# A helical minibinder against a tail assembly chaperone

The target was a tail assembly chaperone from Sphingomonadaceae, or possibly one domain of it. Its binding site was mostly helical, a surface of aliphatic and aromatic side chains interspersed with charged ones.

Target sequence: MGSLKDVVVKRETVKTAGGDFTVGPLTASDILAIYVAHRGGLQSIFDAYKSGKDPAGIIIDIIATFPDIAAEVIARAADGDECDEATITTARTLDFGAQLDAIEKVGALTVSSVGGLGNLAALVERLAGSLNATMAQQESLSPDGSKTSASSAPSS

Starting binder, 76 residues: SSIAVEAAKAMDEVIENTDDPEEAAEKLAEIAEEAIEEIEEEAEEEEEDEEEIEEEEFIVLLLNLFAFLAIRRRAS

Co-folded model of the target and the binder:
Amino acid sequence: MGSLKDVVVKRETVKTAGGDFTVGPLTASDILAIYVAHRGGLQSIFDAYKSGKDPAGIIIDIIATFPDIAAEVIARAADGDECDEATITTARTLDFGAQLDAIEKVGALTVSSVGGLGNLAALVERLAGSLNATMAQQESLSPDGSKTSASSAPSS
Amino acid sequence: SSIAVEAAKAMDEVIENTDDPEEAAEKLAEIAEEAIEEIEEEAEEEEEDEEEIEEEEFIVLLLNLFAFLAIRRRAS
């Protein structure tokens, strides 16, 4: 019980007309990747949320109106690092009931795996902060830290 | 800590301490709404583009959806 090799990530089975598959939790990296890839669709979902649509309606909208978001959530949860365009395409073809079942299980597994929403938010923000710091470093390299006049400064 | 992280901690407390799923859902919605309002007030002060979902707003939306799913699963 004390070895890392004995730690098993919980997975749940999603039953479909075409066969069964399992899903696990999304990582913070998965969540940020979905945000970056789907900002336009997420803006539309957020606008609906702010207009008063409840969470159940929002989940239905993700599946029915933004199937690419639903497919990526399911595909990343199903295949992890092996997720590719074929996985996403397959997830997109699942029937509505299977997609809803998958998303519900993924949501619960994701929160459970990190030990709560506070931990999840902190992880996502920490990872997002690292990405922003990397971008800031790239901008710093563009001005090169030493302007032409600064490179002639005697203090160097 | 950020607005989103503090909202998430409050949501965890609602999930843990509120047994009635309808009451929990209402409390979660209130926490999310207040967090988004605060985020948007800070965005206005920074003169950011208000029509594009901010990363922190996305996190709050995600947290409310996940909290809702947790409550549904607990009730089933």

The binder's third helix supplied most of the contacts, with others coming from its first two helices and N-terminus. Every structure and binding effect described here was computed, and however plausible, none was measured. Each variant was made from the incumbent, the best design up to that point, and compared with it.

## Along the binder's third helix

With E55K and F58D, the binder was predicted to bind about as readily as before. Binder E55 had rested against target Y35 and A128, whereas the lysine only grazed Y35, R39 and N132. Binder F58 had lain against target I31, Y35 and L42, and the aspartate instead hydrogen-bonded to Y35 while touching F46. New polar bonds, including one from binder E54 to target Q43, may have offset the lost hydrophobic contact. The incumbent stayed.

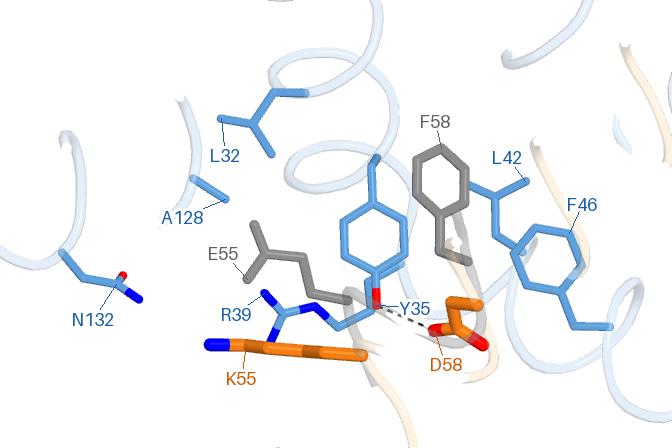
E55K and F58D near target Y35, R39 and F46, with old side chains gray, new ones orange and target residues blue. Each close-up shows one of several predicted models, with close polar atoms joined by dashes; the text counts only contacts that most of the models share.

The modeled complex suggested that E55W alone loosened binding. The tryptophan kept the glutamate's contacts with target Y35 and A128 and added L32 and V124, while binder I59 lost touch with target E125. The contacts did not explain the decline, but reaching more hydrophobic surface was evidently not enough.

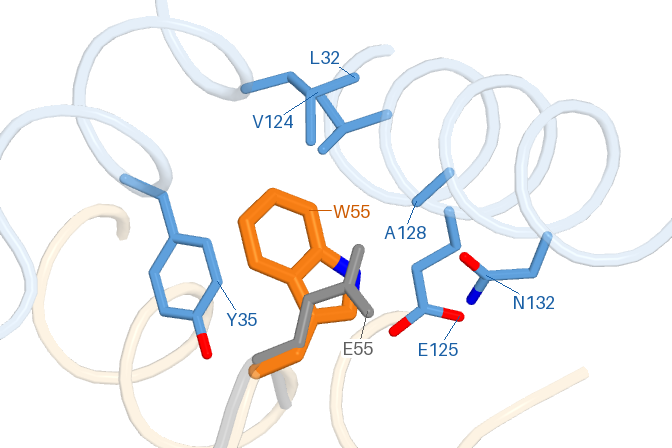
E55W among target L32, Y35, V124 and A128.

In the I36L and F68M variant, the predicted interaction was weakened. Binder position 36 remained marginal, brushing target K50 instead of F46. Binder F68 had covered target P55 and A56, but methionine reached only P55, which binder L65 no longer contacted. Poorer coverage of this patch was a possible cause, though the substitutions were not separated.

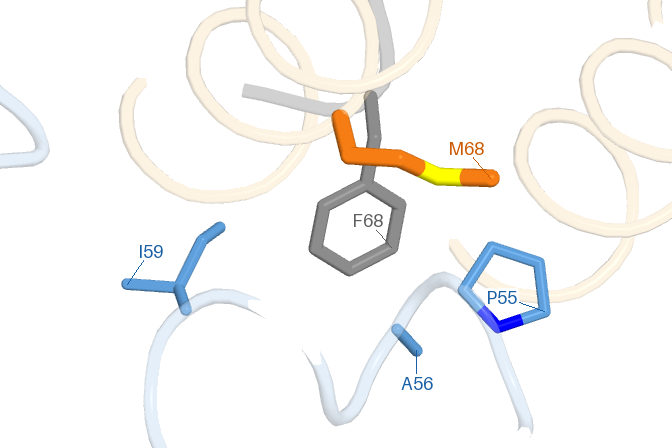
F68M beside target P55, A56 and I59.

Carrying R73Y, the binder was expected to bind much as before. The arginine had formed a salt bridge with target E12 and leaned on A108. Tyrosine hydrogen-bonded to E12 and laid its ring against E12, K105 and A108, apparently an even trade, and was not kept.

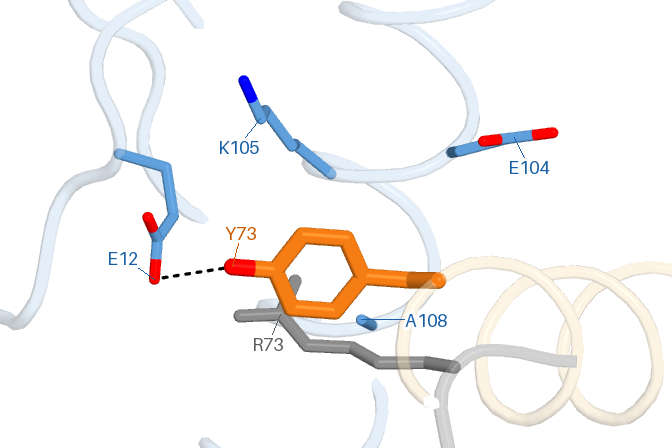
R73Y with target E12, K105 and A108.

## Around target Y49 and P55

Modeling indicated that N64H tightened binding. The asparagine had both touched and hydrogen-bonded to target Y49, and histidine preserved this while also reaching P55. A flat, polar ring probably suited a spot that offered a hydrogen-bond partner beside a proline. This variant became the incumbent.

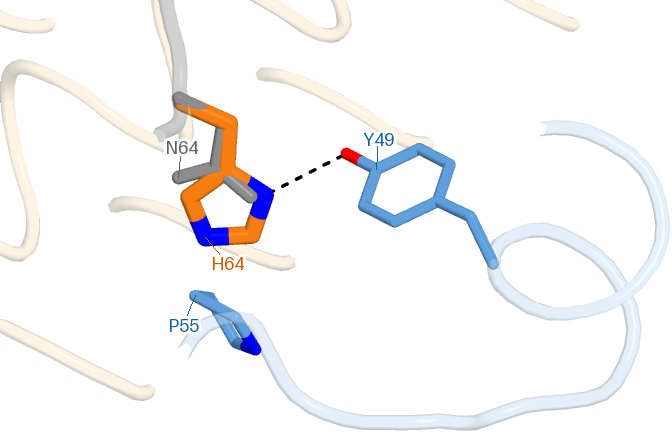
N64H next to target Y49 and P55.

In the I36R variant, the computed interaction was preserved. The isoleucine, on the binder's second helix, had contacted target F46, whereas arginine lay against Y49 and hydrogen-bonded to it. Target K50 switched its salt bridge from binder E40 to E57. Contacts seemed to have been redistributed without net gain, and I36 stayed.

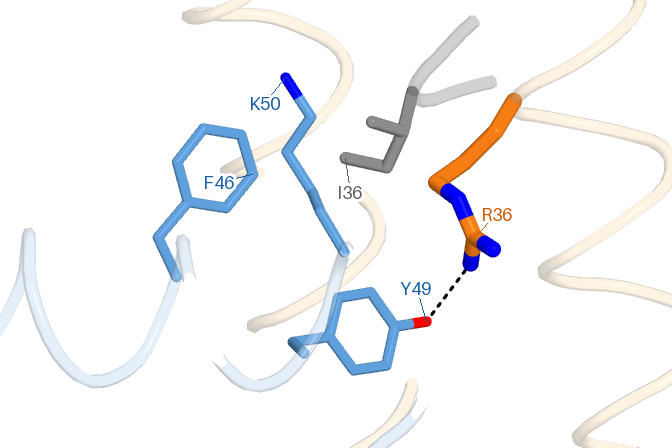
I36R near target F46, Y49 and K50.

With F68L, the binder was predicted to bind less readily. In the incumbent, the phenylalanine spanned target P55, A56 and I59, but leucine fell short of I59. This single substitution suggested that the patch favored a broad ring over a smaller hydrophobe, consistent with the earlier methionine variant.

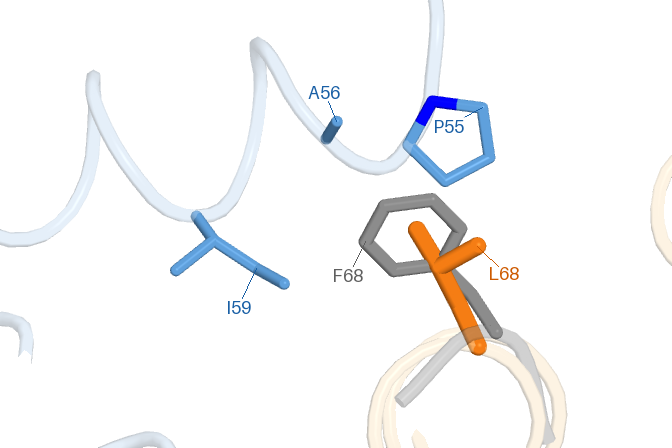
F68L against target P55, A56 and I59.

The model suggested that V5A with I36L loosened binding relative to the incumbent. Binder V5 had sat on target A121 and A122, while alanine made only glancing contact with A121 and E125. Leucine at binder position 36 kept target F46 and added Y49. Shortening the valine was a plausible cause, but I36L had now appeared in two unfavorable pairs and could not be cleared.

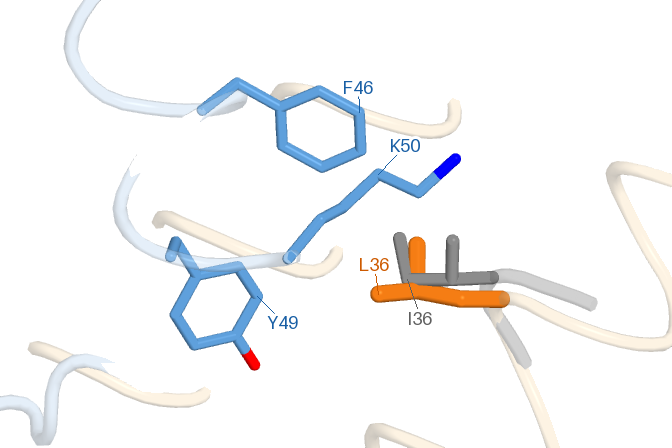
I36L beside target F46, Y49 and K50.

In the H64N and F68I variant, the predicted interaction was weaker. Restoring asparagine kept the hydrogen bond to target Y49 but gave up the histidine ring's contact with Y49 and P55. Isoleucine at binder position 68 held P55 and lost target A56 and I59. Both changes stripped cover from the same region, and either could have contributed.

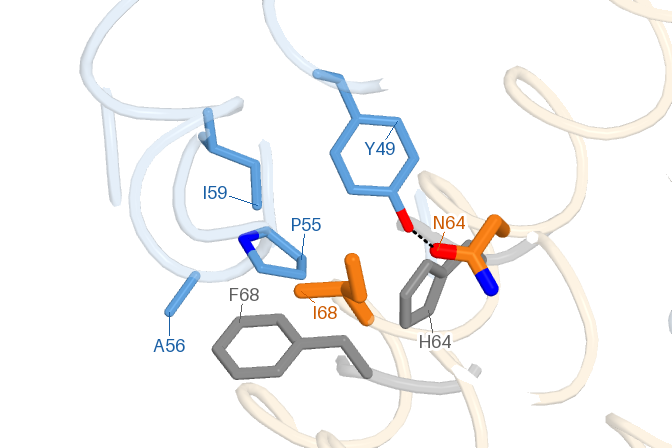
F68I and H64N around target Y49, P55, A56 and I59.

## The flanks of the interface

Given A8R, the binder was expected to bind less readily. The alanine, on the first helix, had fitted against target L117. Arginine instead hydrogen-bonded to the backbone of target V111, and binder S2, M11 and D12 lost contacts with target E125, L117 and G116, respectively. The long side chain probably disturbed the helix's close approach.

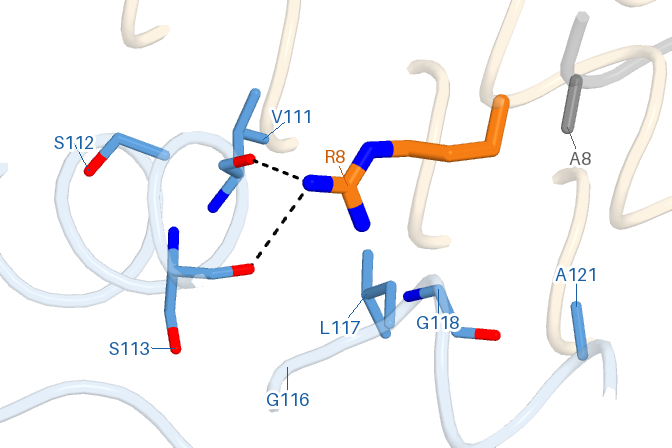
A8R near target V111, G116 and L117.

The modeled complex suggested that F68L with R72I loosened binding substantially. Leucine retained only target P55, and isoleucine scarcely reached target E104, with which binder R72 had formed a salt bridge. Because F68L alone had been less damaging, losing that charge pair likely added to the penalty.

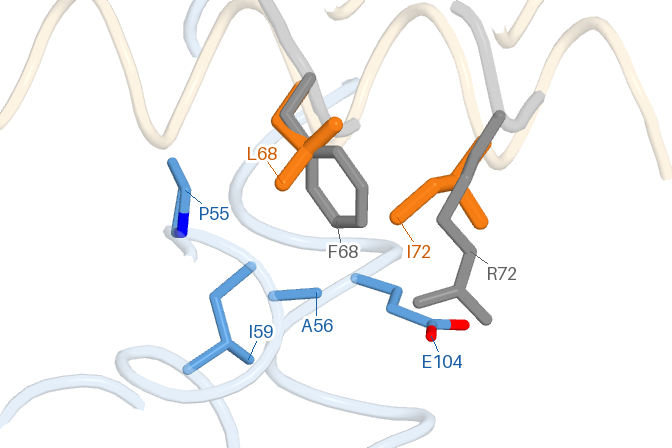
F68L and R72I with target P55, A56, I59 and E104.

In the E40L variant, the computed interaction was essentially unchanged. The glutamate's salt bridge to target K50 gave way to a faint leucine contact, and binder I53 picked up target Y35. This bridge appeared dispensable, but replacing it brought no advantage, so E40 remained.

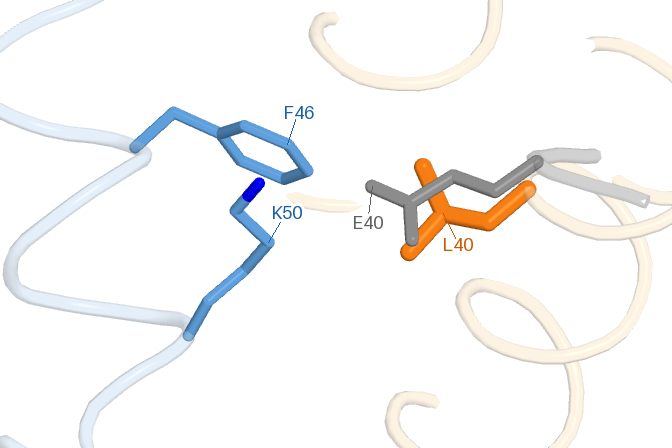
E40L near target F46 and K50.

With S2T, the binder was predicted to bind as before. The serine, in the N-terminal loop, had hydrogen-bonded to target E125, while threonine simply rested against it. That bond seemed to matter little, and the incumbent was retained.

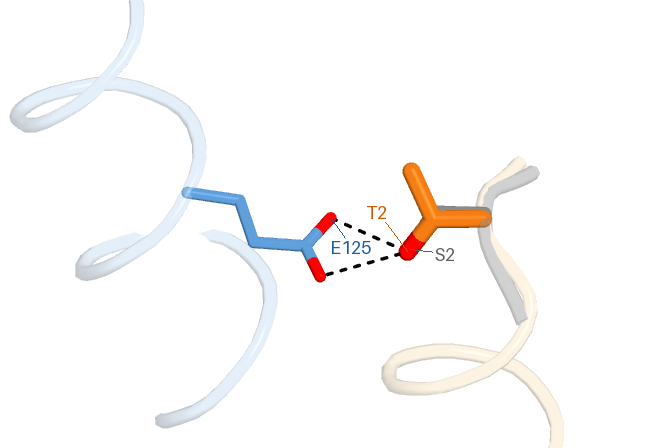
S2T beside target E125.

## The surfaces around target F46 and A121

Modeling indicated that I53S with L61Q greatly loosened binding. Binder I53 had touched target L42, Q43 and F46 and made backbone hydrogen bonds with Y35 and Q43, whereas serine held no stable contact. Binder L61 had lain against target F46 and Y49, but glutamine kept only F46. The binder also shifted on the target. Putting polar groups against this largely hydrophobic surface probably unseated it, though neither substitution was tested alone.

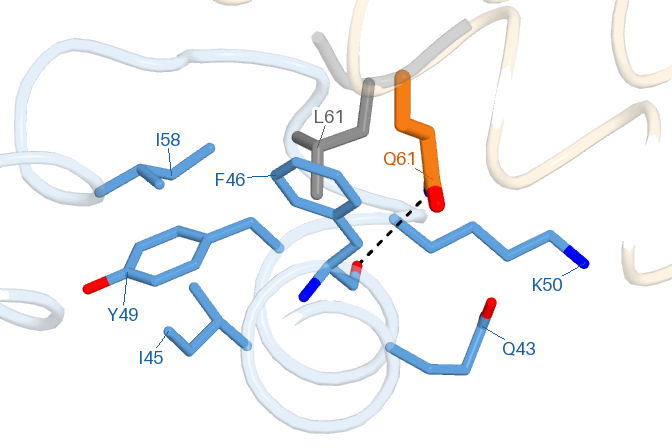
L61Q facing target F46 and Y49.

In the F58V variant, the predicted interaction was weakened. Valine touched target Y35 and F46 but lost the phenylalanine's contacts with I31 and L42, and binder I59 and L62 lost target A121 and I31, respectively. Size alone could not explain this, since aspartate had been tolerated alongside E55K. Valine may have given up contact without a compensating hydrogen bond.

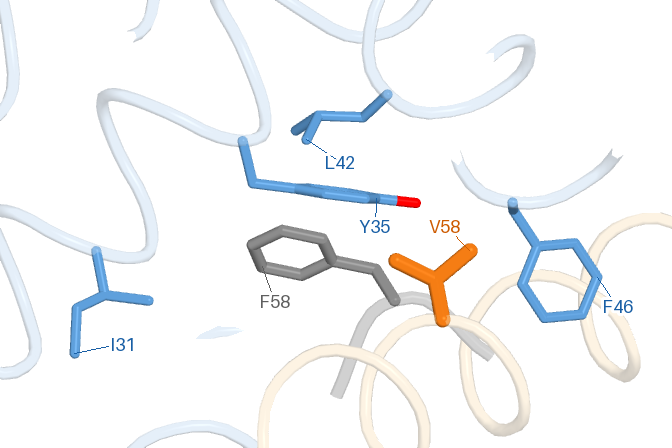
F58V among target I31, Y35, L42 and F46.

Carrying L61F and L63I, the binder was expected to bind more readily. Phenylalanine kept the leucine's contacts with target F46 and Y49 and extended to I45 and I58. Isoleucine at binder position 63 added target L120 to L117 and A121. Binder E57 also gained a salt bridge with target K50, although a few contacts elsewhere lapsed. Fuller filling of both hydrophobic surfaces was the likely benefit, and the pair entered the incumbent together, their shares unresolved.

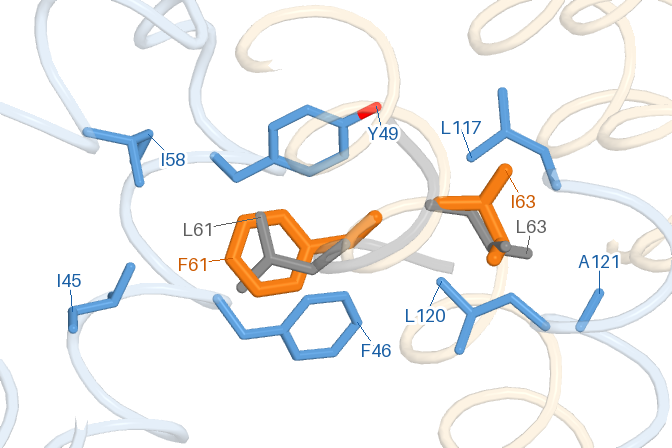
L61F and L63I against target I45, F46, Y49, I58, L117, L120 and A121.

The model suggested that V5I with I59R left binding about the same. Isoleucine covered target A121 and A122 as valine had. Binder I59 had contacted target A121, V124 and E125, and arginine gave up A121 while forming a salt bridge with E125. The bridge between binder E40 and target K50 was lost. Gains and losses apparently balanced, and neither substitution was kept.

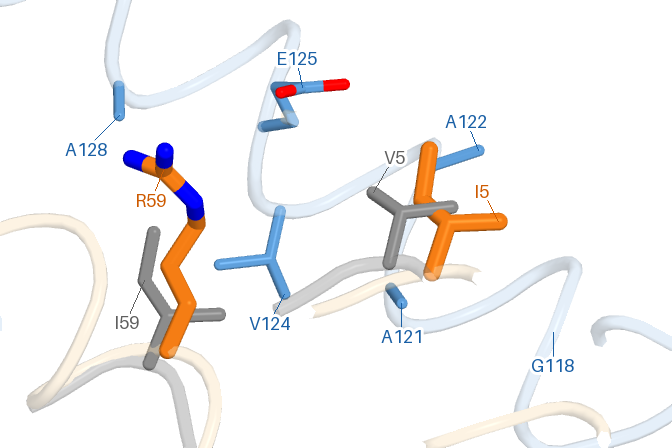
V5I and I59R near target A121, A122, V124 and E125.

In the E54S and F58L variant, the computed interaction was weakened. Binder E54 had only skimmed target Q43 and F46, and serine made no lasting contact. Binder F58 now spanned target Y35, L42 and F46, of which leucine retained only Y35. As with valine, uncompensated loss of the ring's reach was a likely cause, though E54S may have contributed.

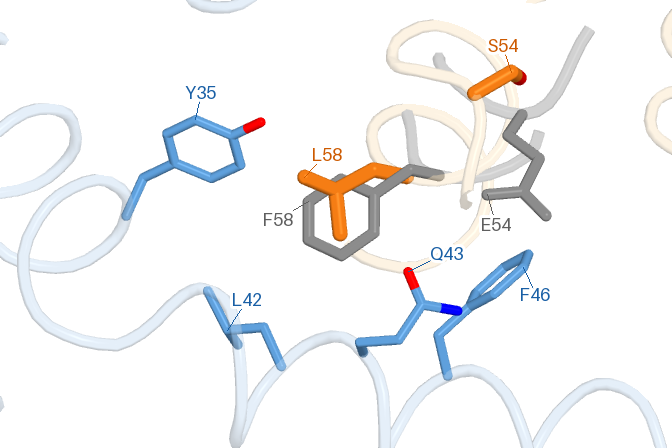
F58L and E54S near target Y35, L42, Q43 and F46.

## What this target wants

The best design carried L61F, L63I and N64H. It was predicted to bind better than the starting binder, and its interface was modeled with confidence.

Final sequence: SSIAVEAAKAMDEVIENTDDPEEAAEKLAEIAEEAIEEIEEEAEEEEEDEEEIEEEEFIVFLIHLFAFLAIRRRAS

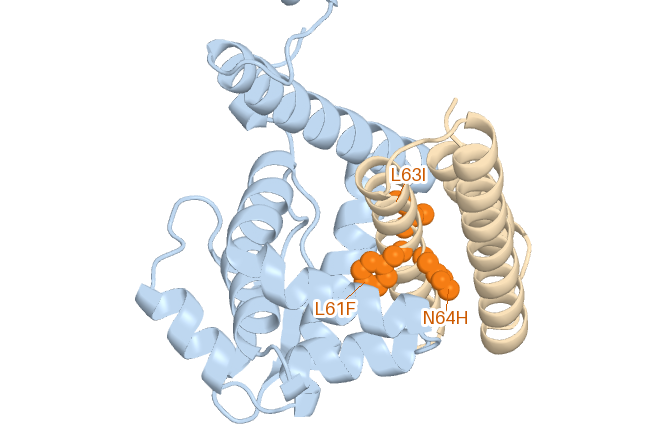
The whole final complex, with the target pale blue, the binder pale orange and side chains that differ from the start as orange spheres.

The predictions favored a third helix with broad rings on the target's hydrophobic surfaces: binder F58 by target Y35, L42 and F46, binder F61 by target I45, F46, Y49 and I58, and binder F68 over target P55 and A56. At binder position 64 they favored histidine, which combined a hydrogen bond to target Y49 with contact to P55. Binder I63, introduced only alongside F61, supplied an aliphatic side chain for target L117, L120 and A121. Binder L62, L65, F66 and L69 completed the hydrophobic face but were never varied.

On the flanks, the models favored a small residue at binder position 8, valine or isoleucine at 5, and arginine at 72 opposite target E104. Binder positions 2, 40 and 73, and 36 with arginine, accepted the changes tried without predicted benefit. The predictions argued against smaller aliphatic residues at binder positions 58 and 68, tryptophan at 55, arginine at 8, and making 53 and 61 polar together.